# Side-chain substitutions in a nanobody designed against LolA

Target, the outer membrane lipoprotein carrier protein LolA from Methylophaga sp.: MMSFANFFHSVLSTISFVRPKKLIILFMLIPALSHADEWNIKQLMTALAQVQTRHALFIERKSIALLTVPVESSGELIYTAPNHLVKRTLKPKRESMVLDEDTLNIELSTQQNLPIGGKQTSKKNYQLQLQDYPEIAVFIDSIRGTLAGDLPALQKNYQLSLIGNIDDWTLSLNPTNEKMQALVKNIDISGEHNAIHRIEINQTDGDSSLMLIEQKLTP

Starting binder, a nanobody (VHH) of 126 residues: QVQLVESGGGPVEAGGSLRLSCAASGRTSFIRALAWFRQAPGKEREFLSVLKLKTNSTSIADSVKGRFTMSRDPAKITVYLQMNGLKPEDTAVYYCAASYTGAGSLLLSPSGYYDWGQGTQVTVSS

Computed backbone of the complex, before any changes:
Amino acid sequence: MMSFANFFHSVLSTISFVRPKKLIILFMLIPALSHADEWNIKQLMTALAQVQTRHALFIERKSIALLTVPVESSGELIYTAPNHLVKRTLKPKRESMVLDEDTLNIELSTQQNLPIGGKQTSKKNYQLQLQDYPEIAVFIDSIRGTLAGDLPALQKNYQLSLIGNIDDWTLSLNPTNEKMQALVKNIDISGEHNAIHRIEINQTDGDSSLMLIEQKLTP
Amino acid sequence: QVQLVESGGGPVEAGGSLRLSCAASGRTSFIRALAWFRQAPGKEREFLSVLKLKTNSTSIADSVKGRFTMSRDPAKITVYLQMNGLKPEDTAVYYCAASYTGAGSLLLSPSGYYDWGQGTQVTVSS
């Protein structure tokens, strides 16, 4: 009579995942294949590639190697598959970065106090082509390739490794060529299913950033 | 801007018990795991226990299994370490740490944690 309740609980957990009611249940007394619970890089990239839009809040902590205090910022991230990314920094200073294909549009806002009272906002706009800024393009392409689930694009410059399971995973990007190793020490991305909640970038010069991401529910 | 504050340390006689607590405040919504480490004089930080906030599942180091238990206040981001059968070799500074990943192998090392408390001293006399 021992462990009948424990056996029944184990079987119910398996059955609730599959939901059959017939004699197929009796075959589940055979040891389950470990492949049913495997979470691998191809499955992760497939899951990421299915996301058409992401709307999230972020907090970013940048650690500059010569400084003892990290620089923090916060704002919004908007992704539209496959190549449109918006980062709107709201604090401490307003900045809008819109990436469309390989064109980066930057808008900076500056507030000034007027001598007679009140405030003036001035805006400056810049348009950059990423191919002209390889130091920036490396990091943008790494993040875009991840958000799009573009495994071939990432494997061009990175050795990938995956730790964890579908509910808590970390993908590590480790550069494989000297050009990338001159800029990137590693990039770690964490999430659950197809939701990303952490991006850590470690640069070869000792600078790093940690971005914490909270997905917004749709309105 | 996560703050972790440990409390509950102090002197205790061998065979005694202590309950440590760690209260997390600030931007806690991003925390995926909270852990206990300890550091004895001249030694590296040693993993003791971790609790994953999504599932409330816990893992505990073999060296303290059966004596130490980790738990959480269900109403807030506060975790506890119940320490029973304390020995002089348990004397150390005990640290609470926060991680932003739930991936289990990263949680066994100090490098998987980004915010740390100041620590609380536990001293076990013979």

Numbering is sequential along each chain and follows no antibody scheme. Every structure was computed, and each outcome reflects a model's assessment of the predicted interface, not a measurement.

## The site

The nanobody sat mainly against LolA's strands, where hydrophobic and charged side chains were interspersed. In its first binding loop, CDR1, R27 touched target I59 and formed a salt bridge with target E72. Binder F30 lay against target I59, L212, I213 and E214, and binder R32 against target H197. From CDR2, K54 paired with target E192.

CDR3 supplied the rest. Its residues Y100, A103 and L106 covered target surface that included L210, L212 and I163, while its T101, Y114 and D115 made polar contacts. Each variant was built on the running best, initially this starting design, and compared with it.

## Variant 1: F30N and Y114W

With F30N in CDR1 and Y114W in CDR3, the nanobody was predicted to bind far more weakly. Asparagine put a small polar amide where a phenyl ring had covered target I59 and L212. Tryptophan added bulk and removed the hydroxyl of a tyrosine that had hydrogen-bonded to target R198 and E200. Either could have hurt, but the variant could not be placed reliably on LolA, so its new contacts were unknown.

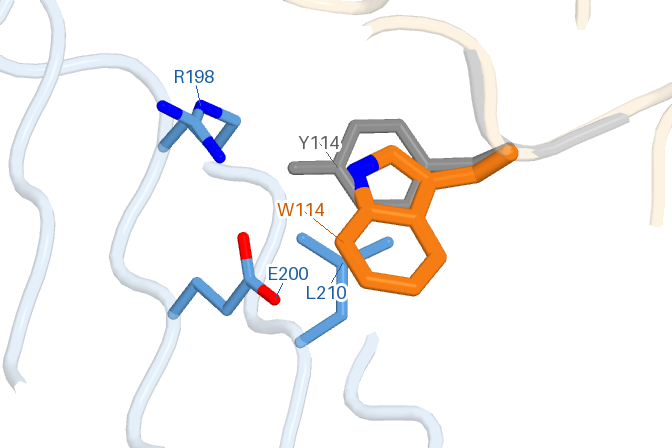
Y114W laid onto the earlier design's pose, with the old side chain gray, the new one orange and target R198, E200 and L210 blue. Here and below, any dashes link polar atoms that lie close in one sampled model; the text follows the consensus of the predictions, so the two can differ.

## Variant 2: R27K and T101S

The conservative pair R27K in CDR1 and T101S in CDR3 ranked worse. Lysine retained the charge that had paired with target E72, and serine retained a hydroxyl like the one that had bonded to target T170 and S190. No dependable complex emerged to show whether those bonds survived. Arginine's broad tip or threonine's methyl group may have contributed to the fit.

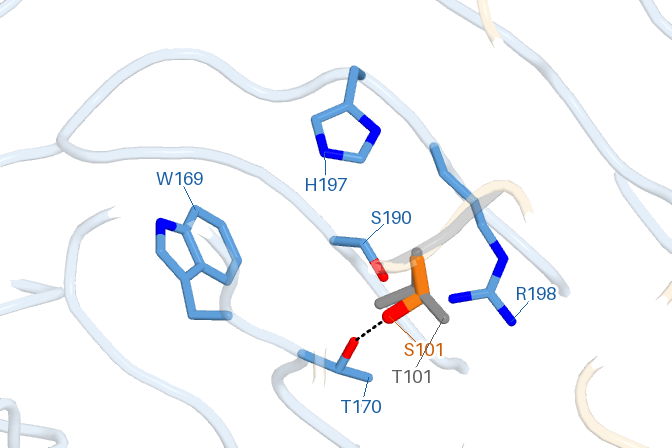
T101S among target W169, T170, S190, H197 and R198.

## Variant 3: A103G and L106F

Predicted binding was greatly reduced by A103G and L106F in CDR3. Both original residues had rested against target I163, and the leucine also against target T170. Glycine removes a methyl group and loosens the backbone, while phenylalanine needs more room than leucine. A close fit may have been spoiled, though the modelled complex was too uncertain to confirm it.

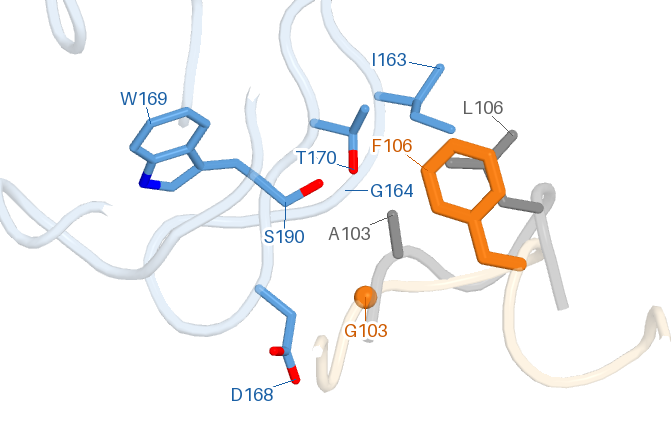
L106F and A103G, with target residues including I163, W169 and T170.

## Variant 4: F30L and Y114F

Combining F30L in CDR1 with Y114F in CDR3 gave a variant that ranked far worse. Leucine kept position 30 hydrophobic but lacked the flat ring that had lain against target L212. Phenylalanine at 114 had no hydroxyl to offer target R198 and E200. Without a trustworthy placement, lost shape could not be separated from lost hydrogen bonding.

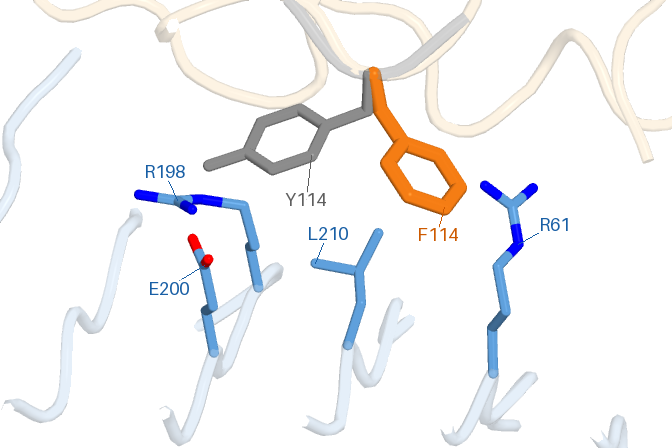
Y114F overlaid on the earlier design's pose, beside target R61, R198, E200 and L210.

## Variant 5: L106Q and Y114H

The CDR3 substitutions L106Q and Y114H reduced predicted binding. Glutamine brought a polar amide to a position that had covered target I163, plausibly a poor match. Histidine offered a shorter, still polar ring where tyrosine had reached target R198 and E200. The new contacts were unresolved, and this pair alone could not show which change was responsible.

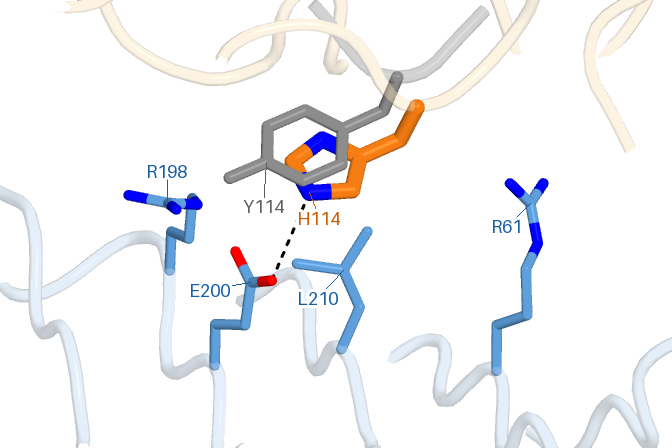
Y114H near target R61, R198, E200 and L210.

## Variant 6: K54R and Y100R

The variant carrying K54R in CDR2 and Y100R in CDR3 was predicted to bind much more weakly. Position 54 kept the positive charge that had paired with target E192. Position 100 traded an aromatic ring lying over target L210 and L212 for a charged group, which is costly to bury against leucines. That seemed the likelier problem, but there was no reliable geometry to check.

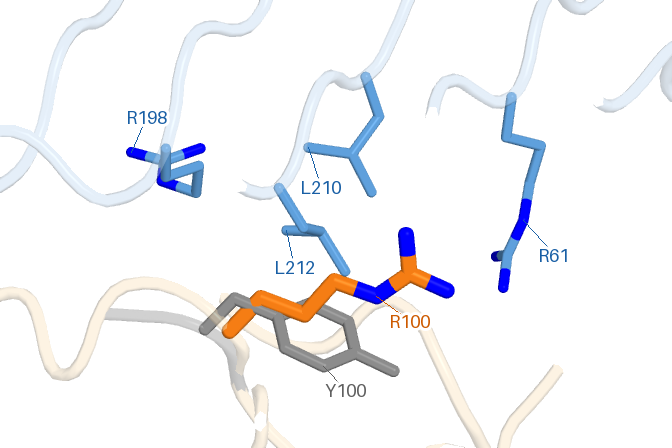
Y100R placed on the earlier design's pose, with target R61, R198, L210 and L212.

## Variant 7: R27I and T101Y

R27I in CDR1 and T101Y in CDR3 together ranked far worse, leaving the starting design as the running best. Isoleucine could not form the salt bridge to target E72. Tyrosine carries its hydroxyl much farther out than threonine and may have crowded target T170 and S190. The prediction settled on no convincing arrangement.

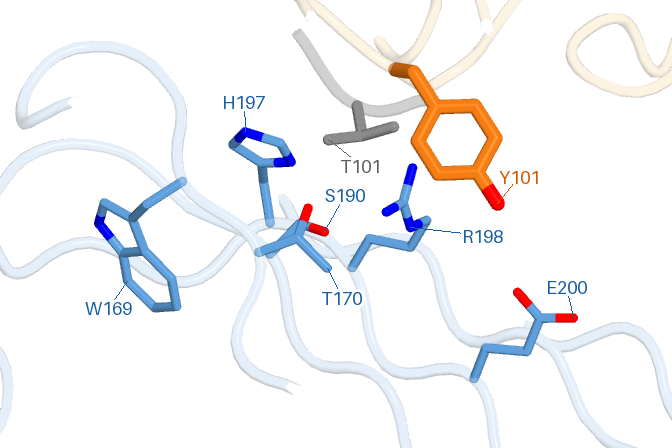
T101Y amid target residues including T170, S190 and R198.

## Variant 8: Y114H and D115E

Predicted binding improved with Y114H and D115E in CDR3, and both were carried forward. Histidine kept the hydrogen bond to target E200, leaned against target R198 instead of bonding to it, and no longer touched target L210. The longer glutamate preserved the salt bridge with target R61. Elsewhere, the backbone of binder G102 gained a hydrogen bond to target D168, suggesting that the loop had resettled.

Y114H had also appeared in variant 5. The contrast cast suspicion on L106Q, but did not prove that histidine helped by itself.

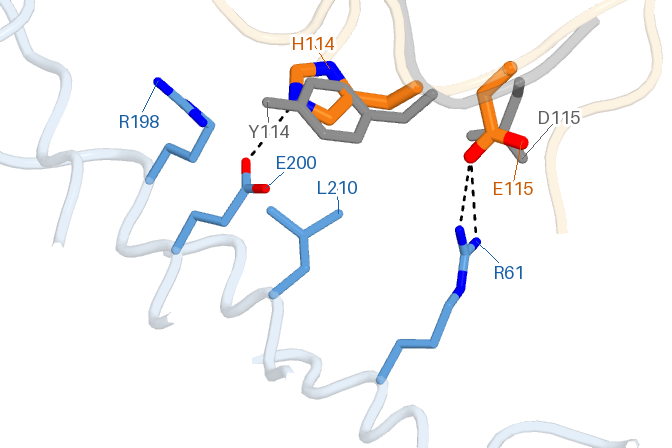
Y114H and D115E with target R61, R198, E200 and L210.

## Variant 9: S105R and G112Q

After S105R and G112Q in CDR3, the nanobody was predicted to bind more tightly and became the running best. Serine had only grazed target I163, glycine had held no lasting contact, and neither replacement engaged LolA steadily.

The gains appeared at other binder positions. R32 formed a salt bridge with target E192, A103 met target W169, and the Y100 backbone recovered the hydrogen bond to target H197 seen at the start. A change in loop shape was possible, but the substituted residues' own contacts did not explain the result.

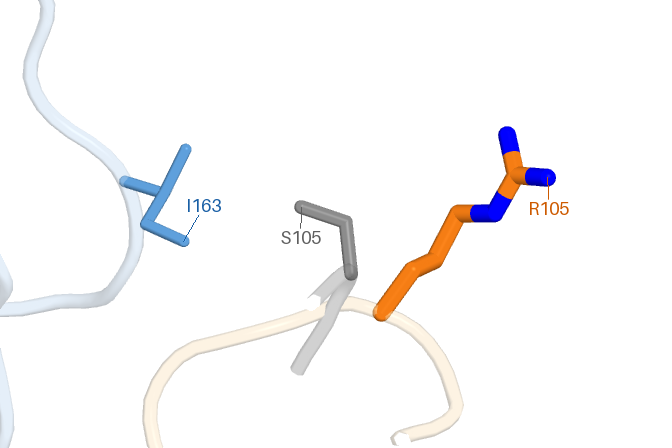
S105R beside target I163.

## Variant 10: F30Y and E115Y

F30Y in CDR1 with E115Y in CDR3 sharply reduced predicted binding. The first added a hydroxyl to a ring nestled against target L212, I213 and E214. The second removed the negative charge that had paired with target R61. Crowding and the lost salt bridge were both plausible causes, and no credible bound arrangement was available to distinguish them.

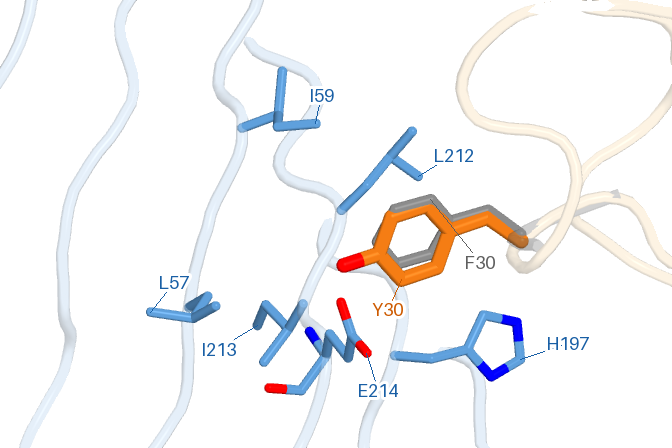
F30Y superimposed on the earlier design's pose, with target residues including I59, L212, I213 and E214.

## Variant 11: F30V and T101I

The design ranked far worse with F30V in CDR1 and T101I in CDR3. Valine probably covered less of the surface around target L212 than phenylalanine had. Isoleucine kept threonine's branched shape but had no hydroxyl for target T170. These remained chemical inferences, because the binder's position was uncertain.

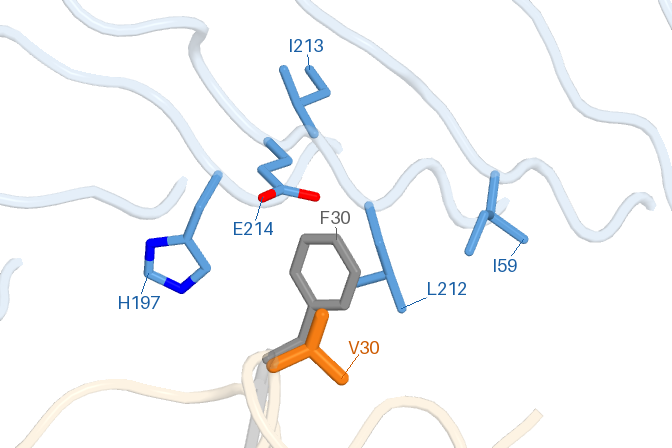
F30V laid onto the earlier design's pose, near target I59, H197, L212, I213 and E214.

## Variant 12: Y100F and T101Q

Much weaker binding was predicted for the adjacent CDR3 substitutions Y100F and T101Q. Phenylalanine could in principle have kept both the ring contact with target L210 and L212 and the backbone bond to target H197. Glutamine may have been too long to reproduce threonine's bond to target T170. With the new interface undefined, a role for the tyrosine hydroxyl could not be excluded.

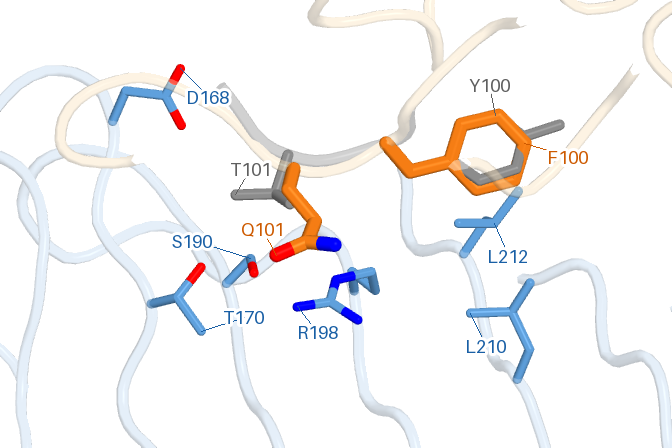
Y100F and T101Q on the earlier design's pose, with target residues including T170, L210 and L212.

## Variant 13: F30M and K54R

Pairing F30M in CDR1 with K54R in CDR2 greatly reduced predicted binding. Flexible methionine replaced the rigid ring beside target L212. Arginine replaced a lysine that by then hydrogen-bonded to the backbone of target D167. No firm placement resulted. Every replacement of F30 had accompanied a large drop, suggesting a need for its particular shape, although none was made alone.

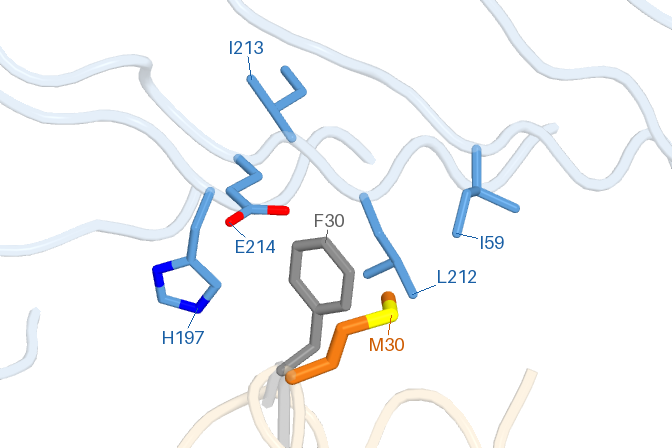
F30M overlaid on the earlier design's pose, beside target I59, H197, L212, I213 and E214.

## Variant 14: R27Y and P110L

The variant with R27Y in CDR1 and P110L in CDR3 ranked better, and both substitutions were kept. Tyrosine stayed against target I59 while giving up the salt bridge to target E72, so that charge pair was dispensable here. Neither proline nor leucine at 110 touched LolA consistently.

Binder Q112 gained a hydrogen bond to target R198, while binder A103 lost contact with target W169. Removing proline may have let CDR3 adjust, but the credit could not be divided between the substitutions.

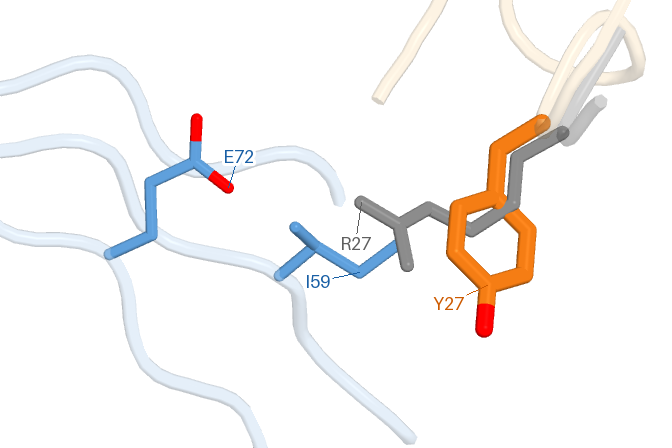
R27Y with target I59 and E72.

## Variant 15: K54L and Y100D

With K54L in CDR2 and Y100D in CDR3, the nanobody was predicted to bind far more weakly, and neither was retained. Leucine's side chain could not hydrogen-bond to the backbone of target D167. Aspartate put a small charged group where a ring had covered target L210 and L212. Both losses may have mattered, though the resulting complex was too doubtful to interpret.

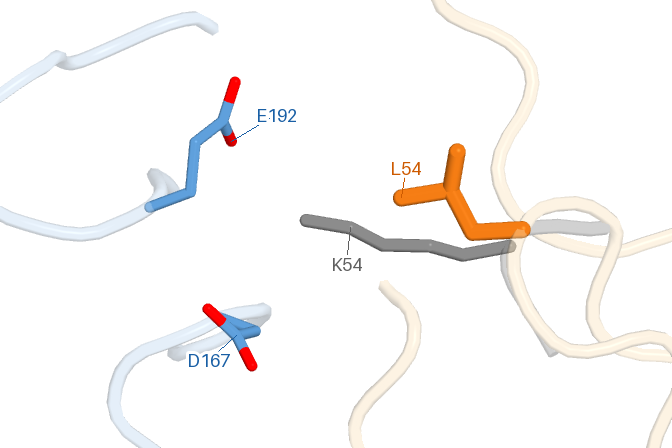
K54L placed on the earlier design's pose, near target D167 and E192.

## The final design

The overall best was variant 14: QVQLVESGGGPVEAGGSLRLSCAASGYTSFIRALAWFRQAPGKEREFLSVLKLKTNSTSIADSVKGRFTMSRDPAKITVYLQMNGLKPEDTAVYYCAASYTGAGRLLLSLSQYHEWGQGTQVTVSS

It carried R27Y, S105R, P110L, G112Q, Y114H and D115E, ranked far better than the start, and had a confidently predicted interface. In this complex, binder R105 rested against target I163, binder Q112 hydrogen-bonded to target D188 and R198, and binder H114 touched target L210 while bonding to target E200.

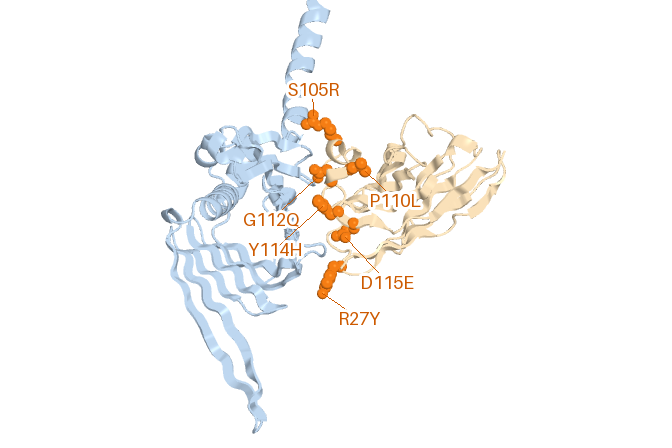
The whole final complex, with LolA pale blue, the nanobody pale orange and the side chains that differ from the start as orange spheres.

## What LolA wants from a binder

Because substitutions came in pairs, preferences at single positions remained inferences. The predictions favored keeping LolA's hydrophobic patches covered: binder F30 against target L212 and its neighbors, binder Y100 over target L210 and L212, and binder A103 and L106 against target I163. Tyrosine at binder position 27 suited target I59 without needing a charge.

Around those patches, they favored polar groups of suitable reach. These were binder T101 for target T170, binder K54 for the target D167 backbone, binder R32 for target E192, and an acid at binder position 115 for target R61. Binder Q112 and H114 suited the charged cluster of target D188, R198 and E200. CDR3 positions with little initial contact, namely 105, 110 and 112, accepted change.

The predictions argued against replacing binder F30 or T101 even with similar residues, putting a charge at 100, making 106 polar or bulkier, exchanging the lysine at 54, or removing the acid at 115.